# A nanobody interface with a carboxypeptidase regulatory-like domain

The target is a carboxypeptidase regulatory-like domain-containing protein from Actinomycetota, or possibly one domain of it.

Target sequence: MRALAALAAVIAASSAGAATSSSGLRGLVMRGPNTPVCTAEQPCSEPAKNVTLVFSRNGQVVRRAKTNDQGRYRVALAPGLYVVRLTPKPNIGRGLEPVRARVVRARFRRVDFSIDTGIR

Starting nanobody: EVQLVESGGGLVQPGGSLRLSCAASGYTGRIYVTGWYRQAPGKGREFVAAINRDGDTAYADSVKGRFTISRDNSKNTVYLQMNSLRAEDTAVYYCAALLSWWSPGFYWGQGTQVTVSS

Modelled complex:
Amino acid sequence: MRALAALAAVIAASSAGAATSSSGLRGLVMRGPNTPVCTAEQPCSEPAKNVTLVFSRNGQVVRRAKTNDQGRYRVALAPGLYVVRLTPKPNIGRGLEPVRARVVRARFRRVDFSIDTGIR
Amino acid sequence: EVQLVESGGGLVQPGGSLRLSCAASGYTGRIYVTGWYRQAPGKGREFVAAINRDGDTAYADSVKGRFTISRDNSKNTVYLQMNSLRAEDTAVYYCAALLSWWSPGFYWGQGTQVTVSS
């Protein structure tokens, strides 16, 4: 029974609901600056590996996604506007940008994130 | 589109001085980091000096105490004052700029030749 994937009760479970599995976000998360003065040999930023993005809509957490060892993520989400945050919350720096991402129907839209460390 | 134009290269004797300039155009914001790099014949490109938008600087060990990077924000221009030049400083010198710390890469100038020879 796919009642949880049915119309009104689709909670964004990781199980394949047809609408949820056909839309979402993907992209790259970069962390930086790594040094106050970066160079071509020592870049300002690096892939943010093994970090967790938390996607919320209407004040409720819908899904979490963890970046891989290349800083990439992919998350299935129903269409809509999501607030995005890191967990755990960073102790210093300006944190994650953008803080909102829109999911469109029938595709995984690319949204890249940056994590500002606050290093100057 | 951002363009970087180097100037000030030339032929100079050992112990002499040169001042390189890097003028940026086609960009209205503050460049995050501007730097100088050099490539001698048969060698890879190496870092020389850089300055960020807050005025912090970094230098390669081989040039510390001899080279000084500085910036004139009113002209969107970065300078490299090169003193006590040595034969091993002979190279094509490139200016490079990173517009924002999250930018995908540096913009590069076309280079200016510095030759230190008797």

The site comprises a target loop from Pro33 to Ser45, strand residues including Met30 and Ser114, and the terminal Arg120. The nanobody meets it with all three complementarity-determining regions (CDRs) and part of its framework. Numbering is sequential along each chain.

Structures and outcomes alike are computed here, and none comes from an assay. Each step makes substitutions in the binder and is compared with the baseline, the best design so far.

## Position 106 and the target loop

The first step combines I51T, D54S and F106N. Binder Ile51 and Asp54 graze target Val37 and Arg120 respectively, while Phe106 rests on target Thr39 and Ala40. The variant is predicted to be a severely compromised binder, with no reliable placement on the target. Loss of the aromatic ring is a plausible cause, though it is not isolated here.

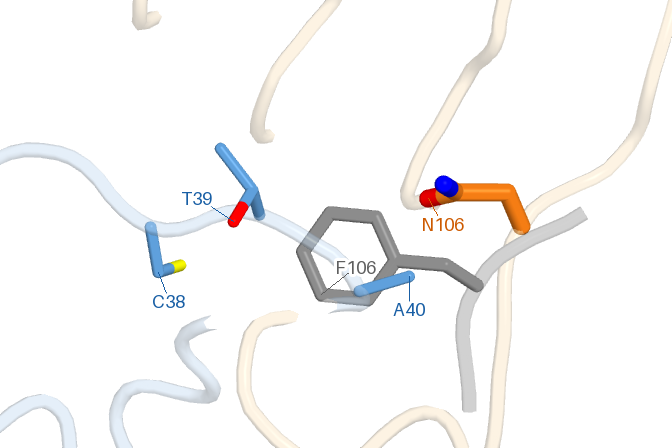
F106N beside target Cys38, Thr39 and Ala40, with the old side chain gray, the new one orange and target residues blue. These views use one predicted model apiece and draw its polar contacts as dashes; the text goes by what most predictions agree on, which may be fewer bonds.

The next step makes Y32H, D54E and F106L, this time also altering binder Tyr32, which lies against target Cys44. Carrying these, the binder is expected to attach far less firmly. Its position is uncertain, and either aromatic replacement could contribute.

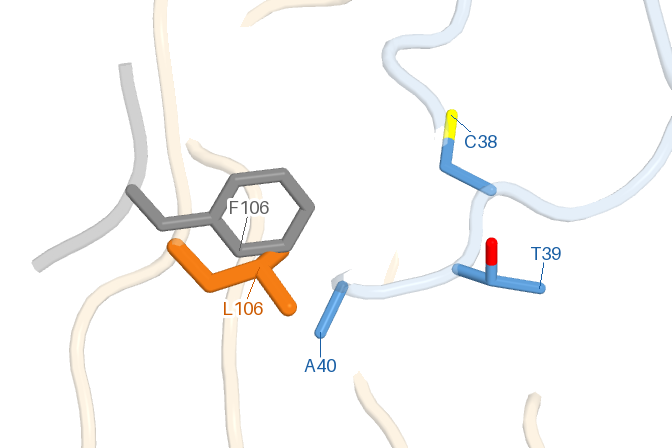
F106L beside target Cys38, Thr39 and Ala40.

F106L alone exchanges the ring over target Thr39 and Ala40 for a branched aliphatic group. The modelled interaction loses strength against the baseline and lacks a dependable pose, so hydrophobicity alone seems insufficient. The loss is smaller than before, suggesting that Y32H, D54E or both added to it.

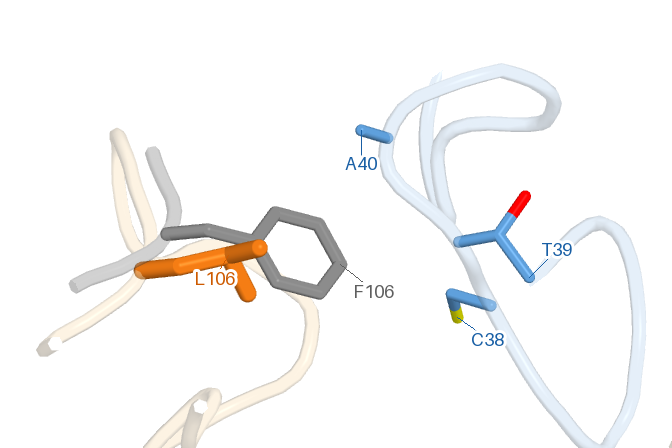
F106L with target Cys38 through Ala40.

F106R places a flexible, charged side chain at the same contact. This binder is predicted to bind far less avidly than the baseline, again without a settled pose. A charge probably suits this uncharged patch poorly.

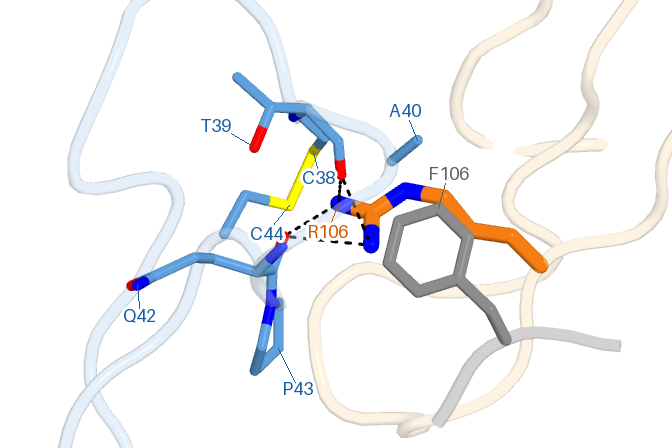
F106R near target Cys38, Thr39, Ala40 and Cys44.

D54Y, A58L and F106W enlarge three side chains, including binder Ala58, which touches target Val37. The variant behaves as an improved binder in the prediction and becomes the baseline. Binder Tyr54 now lies against target Arg120, Leu58 keeps the contact with target Val37, and Trp106 extends across target Cys38, Thr39 and Ala40. The broader indole plausibly covers the loop better, although the credit cannot be divided.

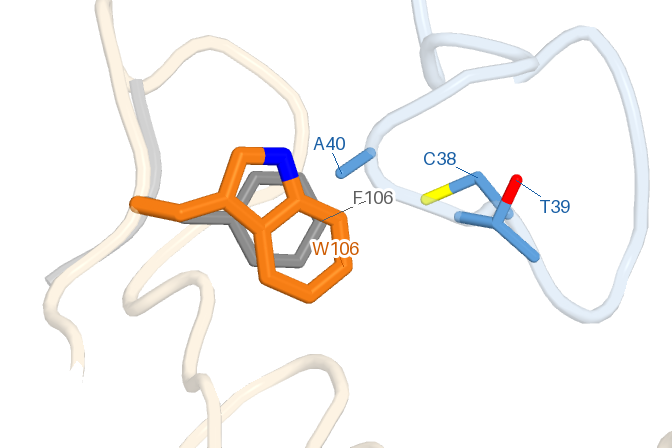
F106W beside target Cys38, Thr39 and Ala40.

## The CDRs around target Val37 and Cys44

Y32V and L98V shrink two binder residues that touch target Cys44, while L58F enlarges one on target Val37. With these substitutions, the binder is expected to attach much less firmly. No trustworthy pose emerges. The valines may be too short to reach the loop, or the phenylalanine may crowd it.

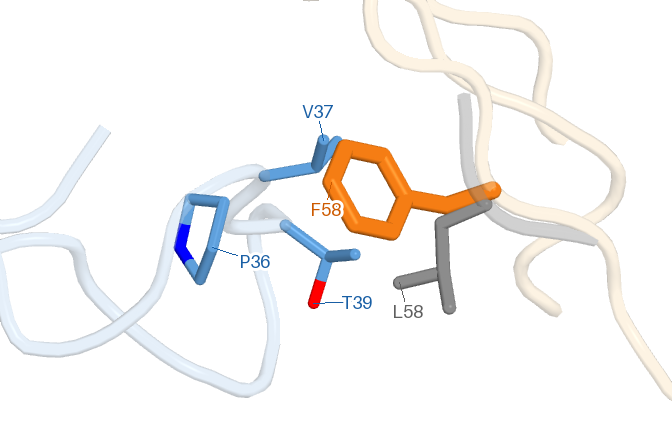
L58F laid onto the earlier design's pose, near target Pro36, Val37 and Thr39.

A50I, L98M and W101Y come next. Binder Ala50 skims target Val37 and Cys38, Leu98 meets target Cys44, and Trp101 spans target Arg31 to Pro33, Cys44, Ser45, Ser114 and Asp116. The computed interaction loses much of its strength, and its geometry is unresolved. Tyrosine may be too small to bridge loop and strands as tryptophan does.

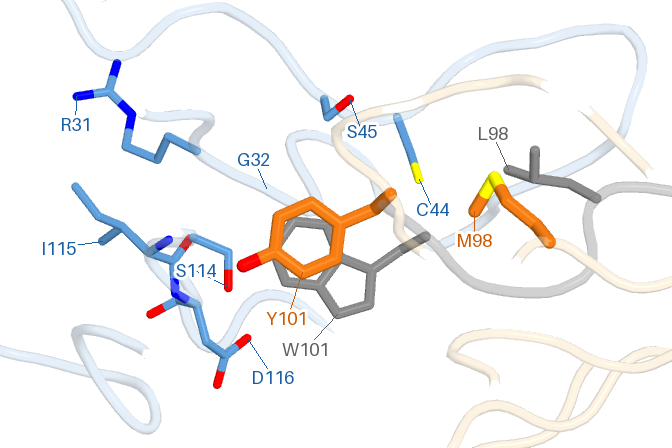
W101Y and L98M among target Arg31, Gly32, Cys44, Ser45, Ser114 and Asp116.

V33E, L98Y and W101D alter the same two CDR3 positions and binder Val33, which lightly touches target Cys38. This binder is predicted to bind far less avidly and cannot be placed reliably. Burying two new carboxylates would probably be costly, as would losing the indole.

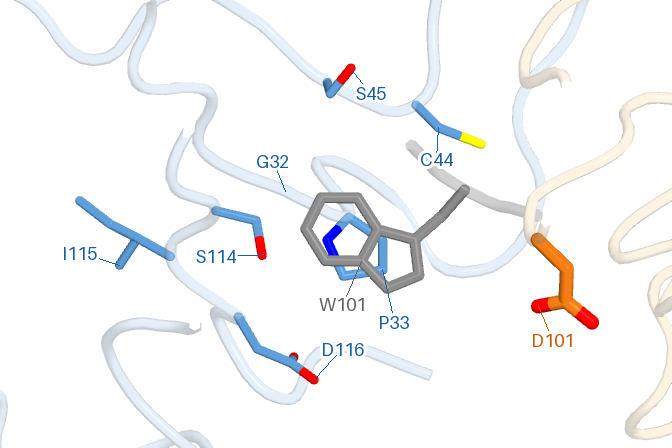
W101D laid onto the earlier design's pose, near target Gly32, Pro33, Ser45 and Asp116.

V33I lengthens that valine, accompanied by P104T and G105Y at positions with no lasting target contact. The variant is modelled as an improved binder and is carried forward. Binder Ile33 now sits against target Val37 and Cys38, Thr104 brushes target Met30, and Tyr105 finds no stable partner. The extra carbon at 33 may fill a gap, but a change in CDR3 shape could also contribute.

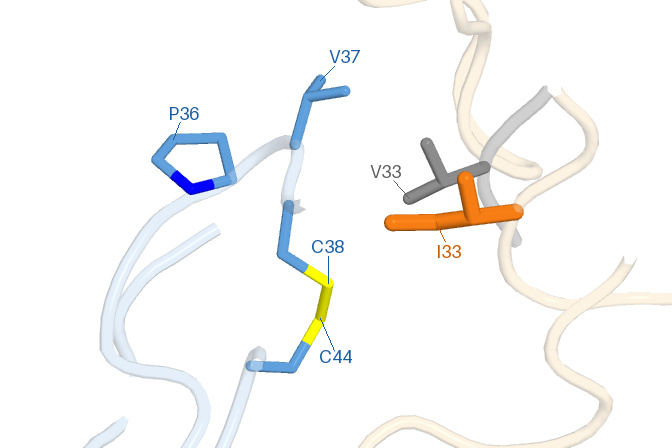
V33I beside target Pro36, Val37, Cys38 and Cys44.

I33V restores the valine, together with N52M and L98W. Binder Asn52 touches target Val37 and hydrogen-bonds to the backbone of target Pro36. Carrying all three, the binder is expected to attach far less firmly, and its pose is unreliable. Methionine cannot reproduce that hydrogen bond, and tryptophan may be too bulky beside target Cys44.

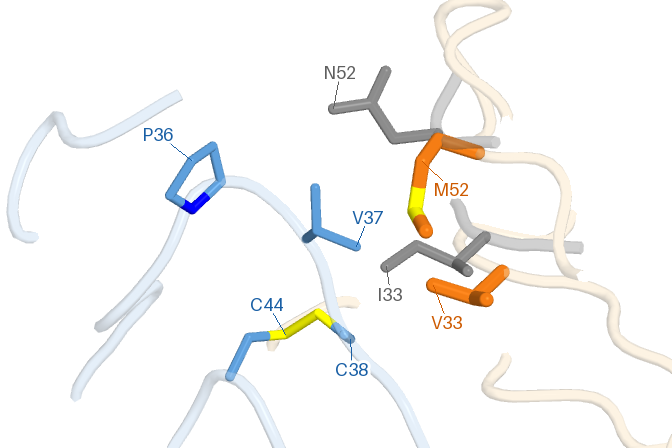
I33V and N52M beside target Pro36, Val37, Cys38 and Cys44.

## The edges at target Arg120 and Ser114

Y54V removes the binder ring lying against target Arg120. The predicted interaction keeps roughly the strength of the baseline, which retains Tyr54. Valine makes no persistent contact, so the tyrosine's packing appears dispensable.

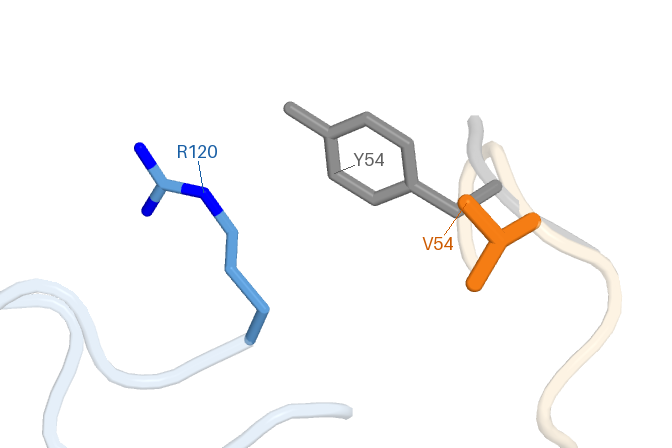
Y54V near target Arg120.

I33W and A50N enlarge two binder residues facing target Val37 and Cys38, while D56M replaces an aspartate loosely touching target Pro36, Val37 and Arg120. The binder is predicted to bind less avidly than the baseline. Its Trp33 keeps both partners and Asn50 hydrogen-bonds to the backbone of target Cys38, but binder Asn52 loses its hold on target Pro36 and Val37. The added bulk may shift the loop, creating new contacts at the expense of established ones.

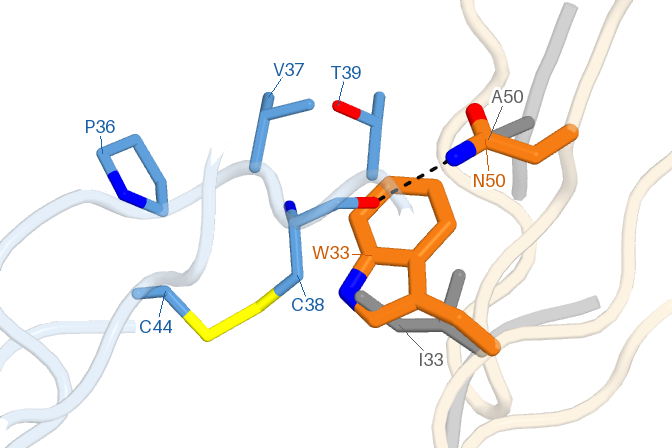
I33W and A50N near target Pro36 through Thr39 and Cys44.

W102L shrinks a CDR3 residue resting on target Ser114. The variant behaves as an improved binder in the calculation and becomes the baseline. Leucine keeps that contact, binder Asp56 closes on target Pro36, and binder Leu98 eases away from target Cys44. The gain belongs to this one substitution, perhaps because a smaller side chain lets the binder seat better, though the contacts do not clearly explain it.

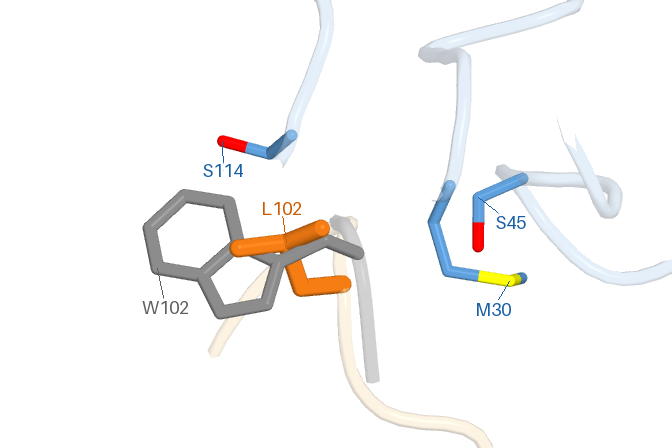
W102L near target Met30, Ser45 and Ser114.

## CDR2 and CDR3 across the site

Y54K, L58N and L98K replace binder residues that touch target Arg120, Val37 and, lightly, the two cysteines, respectively. So modified, the binder is expected to attach far less firmly. Its Asn58 gains a hydrogen bond to the backbone of target Val37 and both lysines make contact, but binder Asp56 withdraws from target Pro36 and Trp101 from target Cys44. The cost of stripping water from polar groups at former leucine positions may outweigh the new bond.

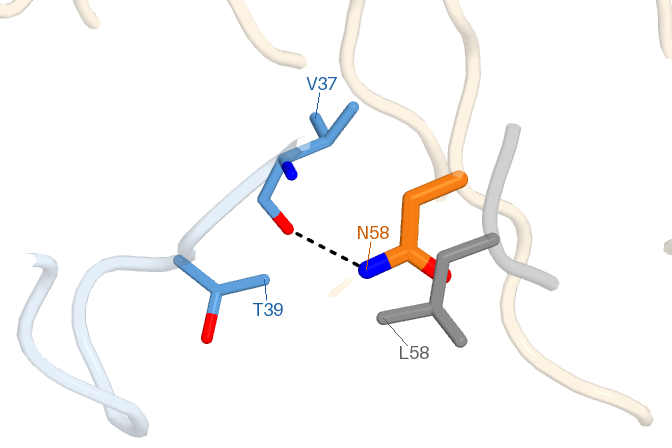
L58N beside target Val37 and Thr39.

D56Y, T57N and W101F follow. Binder Asp56 rests on target Pro36 and Arg120, Thr57 grazes target Val37, and Trp101 adds a backbone hydrogen bond with target Ser45 to its broad packing. The modelled interaction loses strength against the baseline. Both CDR2 positions keep their partners, whereas Phe101 loses target Ser45 and Ser114, which points to the smaller ring as the likely cause.

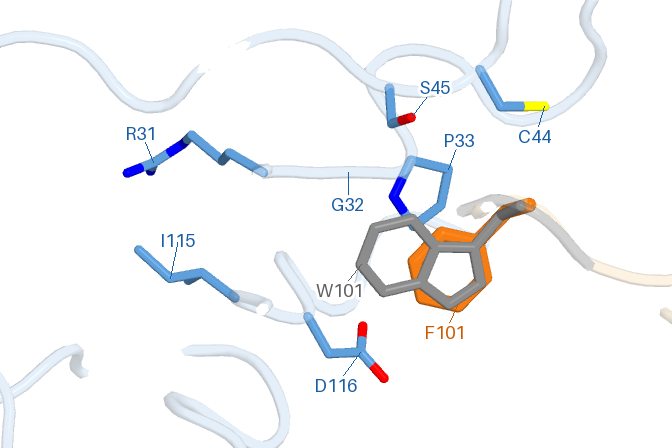
W101F among target Gly32, Pro33, Cys44, Ser45 and Asp116.

I33T, D56S and Y105F change the isoleucine on target Val37 and Cys38, the same aspartate, and a tyrosine without a steady partner. This binder is predicted to bind more avidly and becomes the baseline. Its Ser56 hydrogen-bonds to the backbone of target Arg120, while Thr33 touches the loop only lightly. Binder Tyr32 and Leu98 settle on target Cys38 and Thr104 on target Pro43, as packing on target Cys44 recedes. Smaller side chains may permit this rearrangement, but no single substitution can be credited.

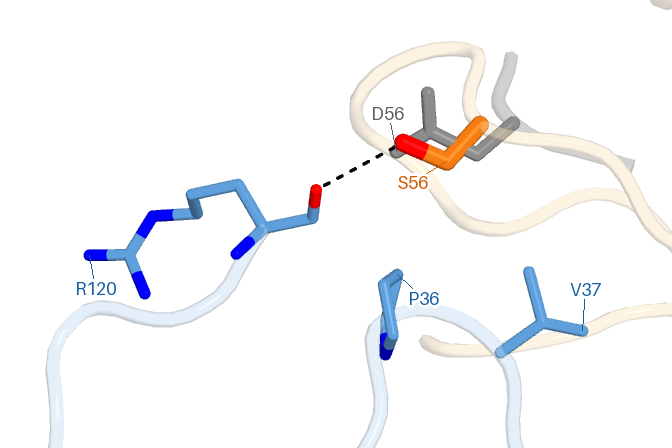
D56S near target Pro36, Val37 and Arg120.

A50S, Y54D and W101Q put polar groups at the light contact with target Val37 and Cys38, beside target Arg120, and between loop and strands. The variant is predicted to be a severely compromised binder, with no well-defined pose. Loss of the indole is again a likely contributor.

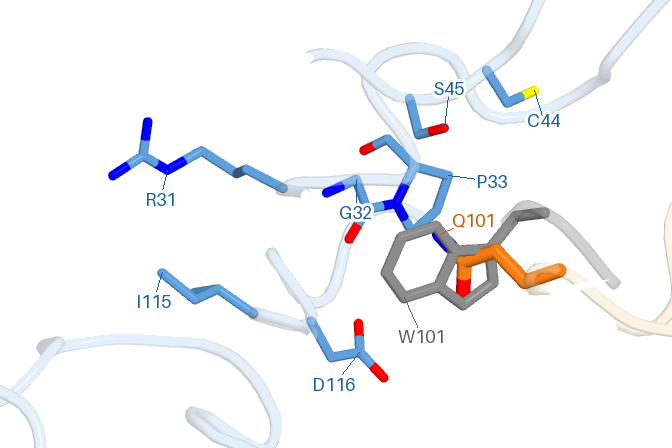
W101Q laid onto the earlier design's pose, near target Arg31 through Pro33, Ser45 and Asp116.

Y54R, S56I and L58F alter two binder contacts with target Arg120 and one with target Val37. Carrying them, the binder is expected to attach less firmly. Positions 54 and 58 keep their partners, but Ile56 leans on target Val37 and forfeits the serine's hydrogen bond. That loss, repulsion between the arginines, or crowding by phenylalanine could be responsible.

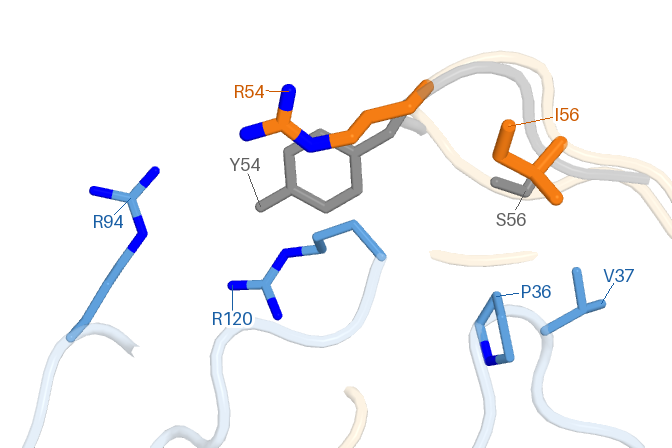
S56I and Y54R near target Pro36, Val37, Arg94 and Arg120.

## The assembled interface

The best design carries V33T, D54Y, D56S, A58L, W102L, P104T, G105F and F106W, and is predicted to bind far better than the starting nanobody.

Final sequence: EVQLVESGGGLVQPGGSLRLSCAASGYTGRIYTTGWYRQAPGKGREFVAAINRYGSTLYADSVKGRFTISRDNSKNTVYLQMNSLRAEDTAVYYCAALLSWLSTFWYWGQGTQVTVSS

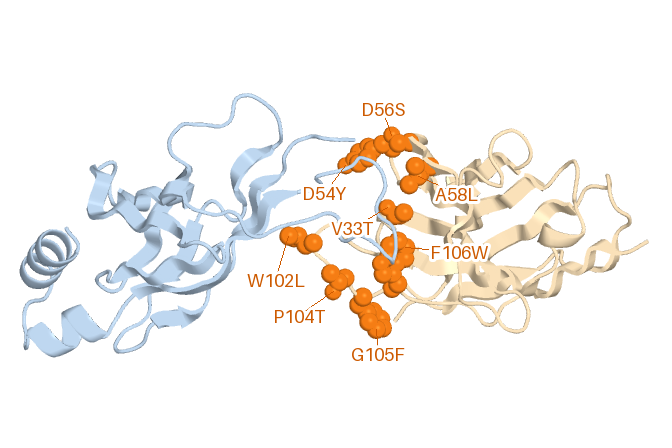
The final complex, with the target pale blue, the binder pale orange and side chains that differ from the start as orange spheres.

The predictions favor tryptophan at two binder positions: 101, bridging the target's loop and strands, and 106, covering target Cys38 to Ala40. Every variant that replaces Trp101 fares worse, although each carries other substitutions, and leucine or arginine alone at 106 weakens predicted binding. Around these anchors, the favored design has leucines at 58, 98 and 102 and tyrosine at 32, while untested framework residues Tyr37, Phe47 and Trp108 enclose target Thr39 and Ala40.

Small polar side chains are favored at binder positions 52 and 56, where they reach the target backbone. Position 33 accommodates isoleucine or threonine, and position 54 accepts valine about as well as tyrosine. The predictions argue against smaller side chains at 101 and 106, charges facing the uncharged parts of the target loop, and added bulk at 33 and 50 that may displace binder Asn52.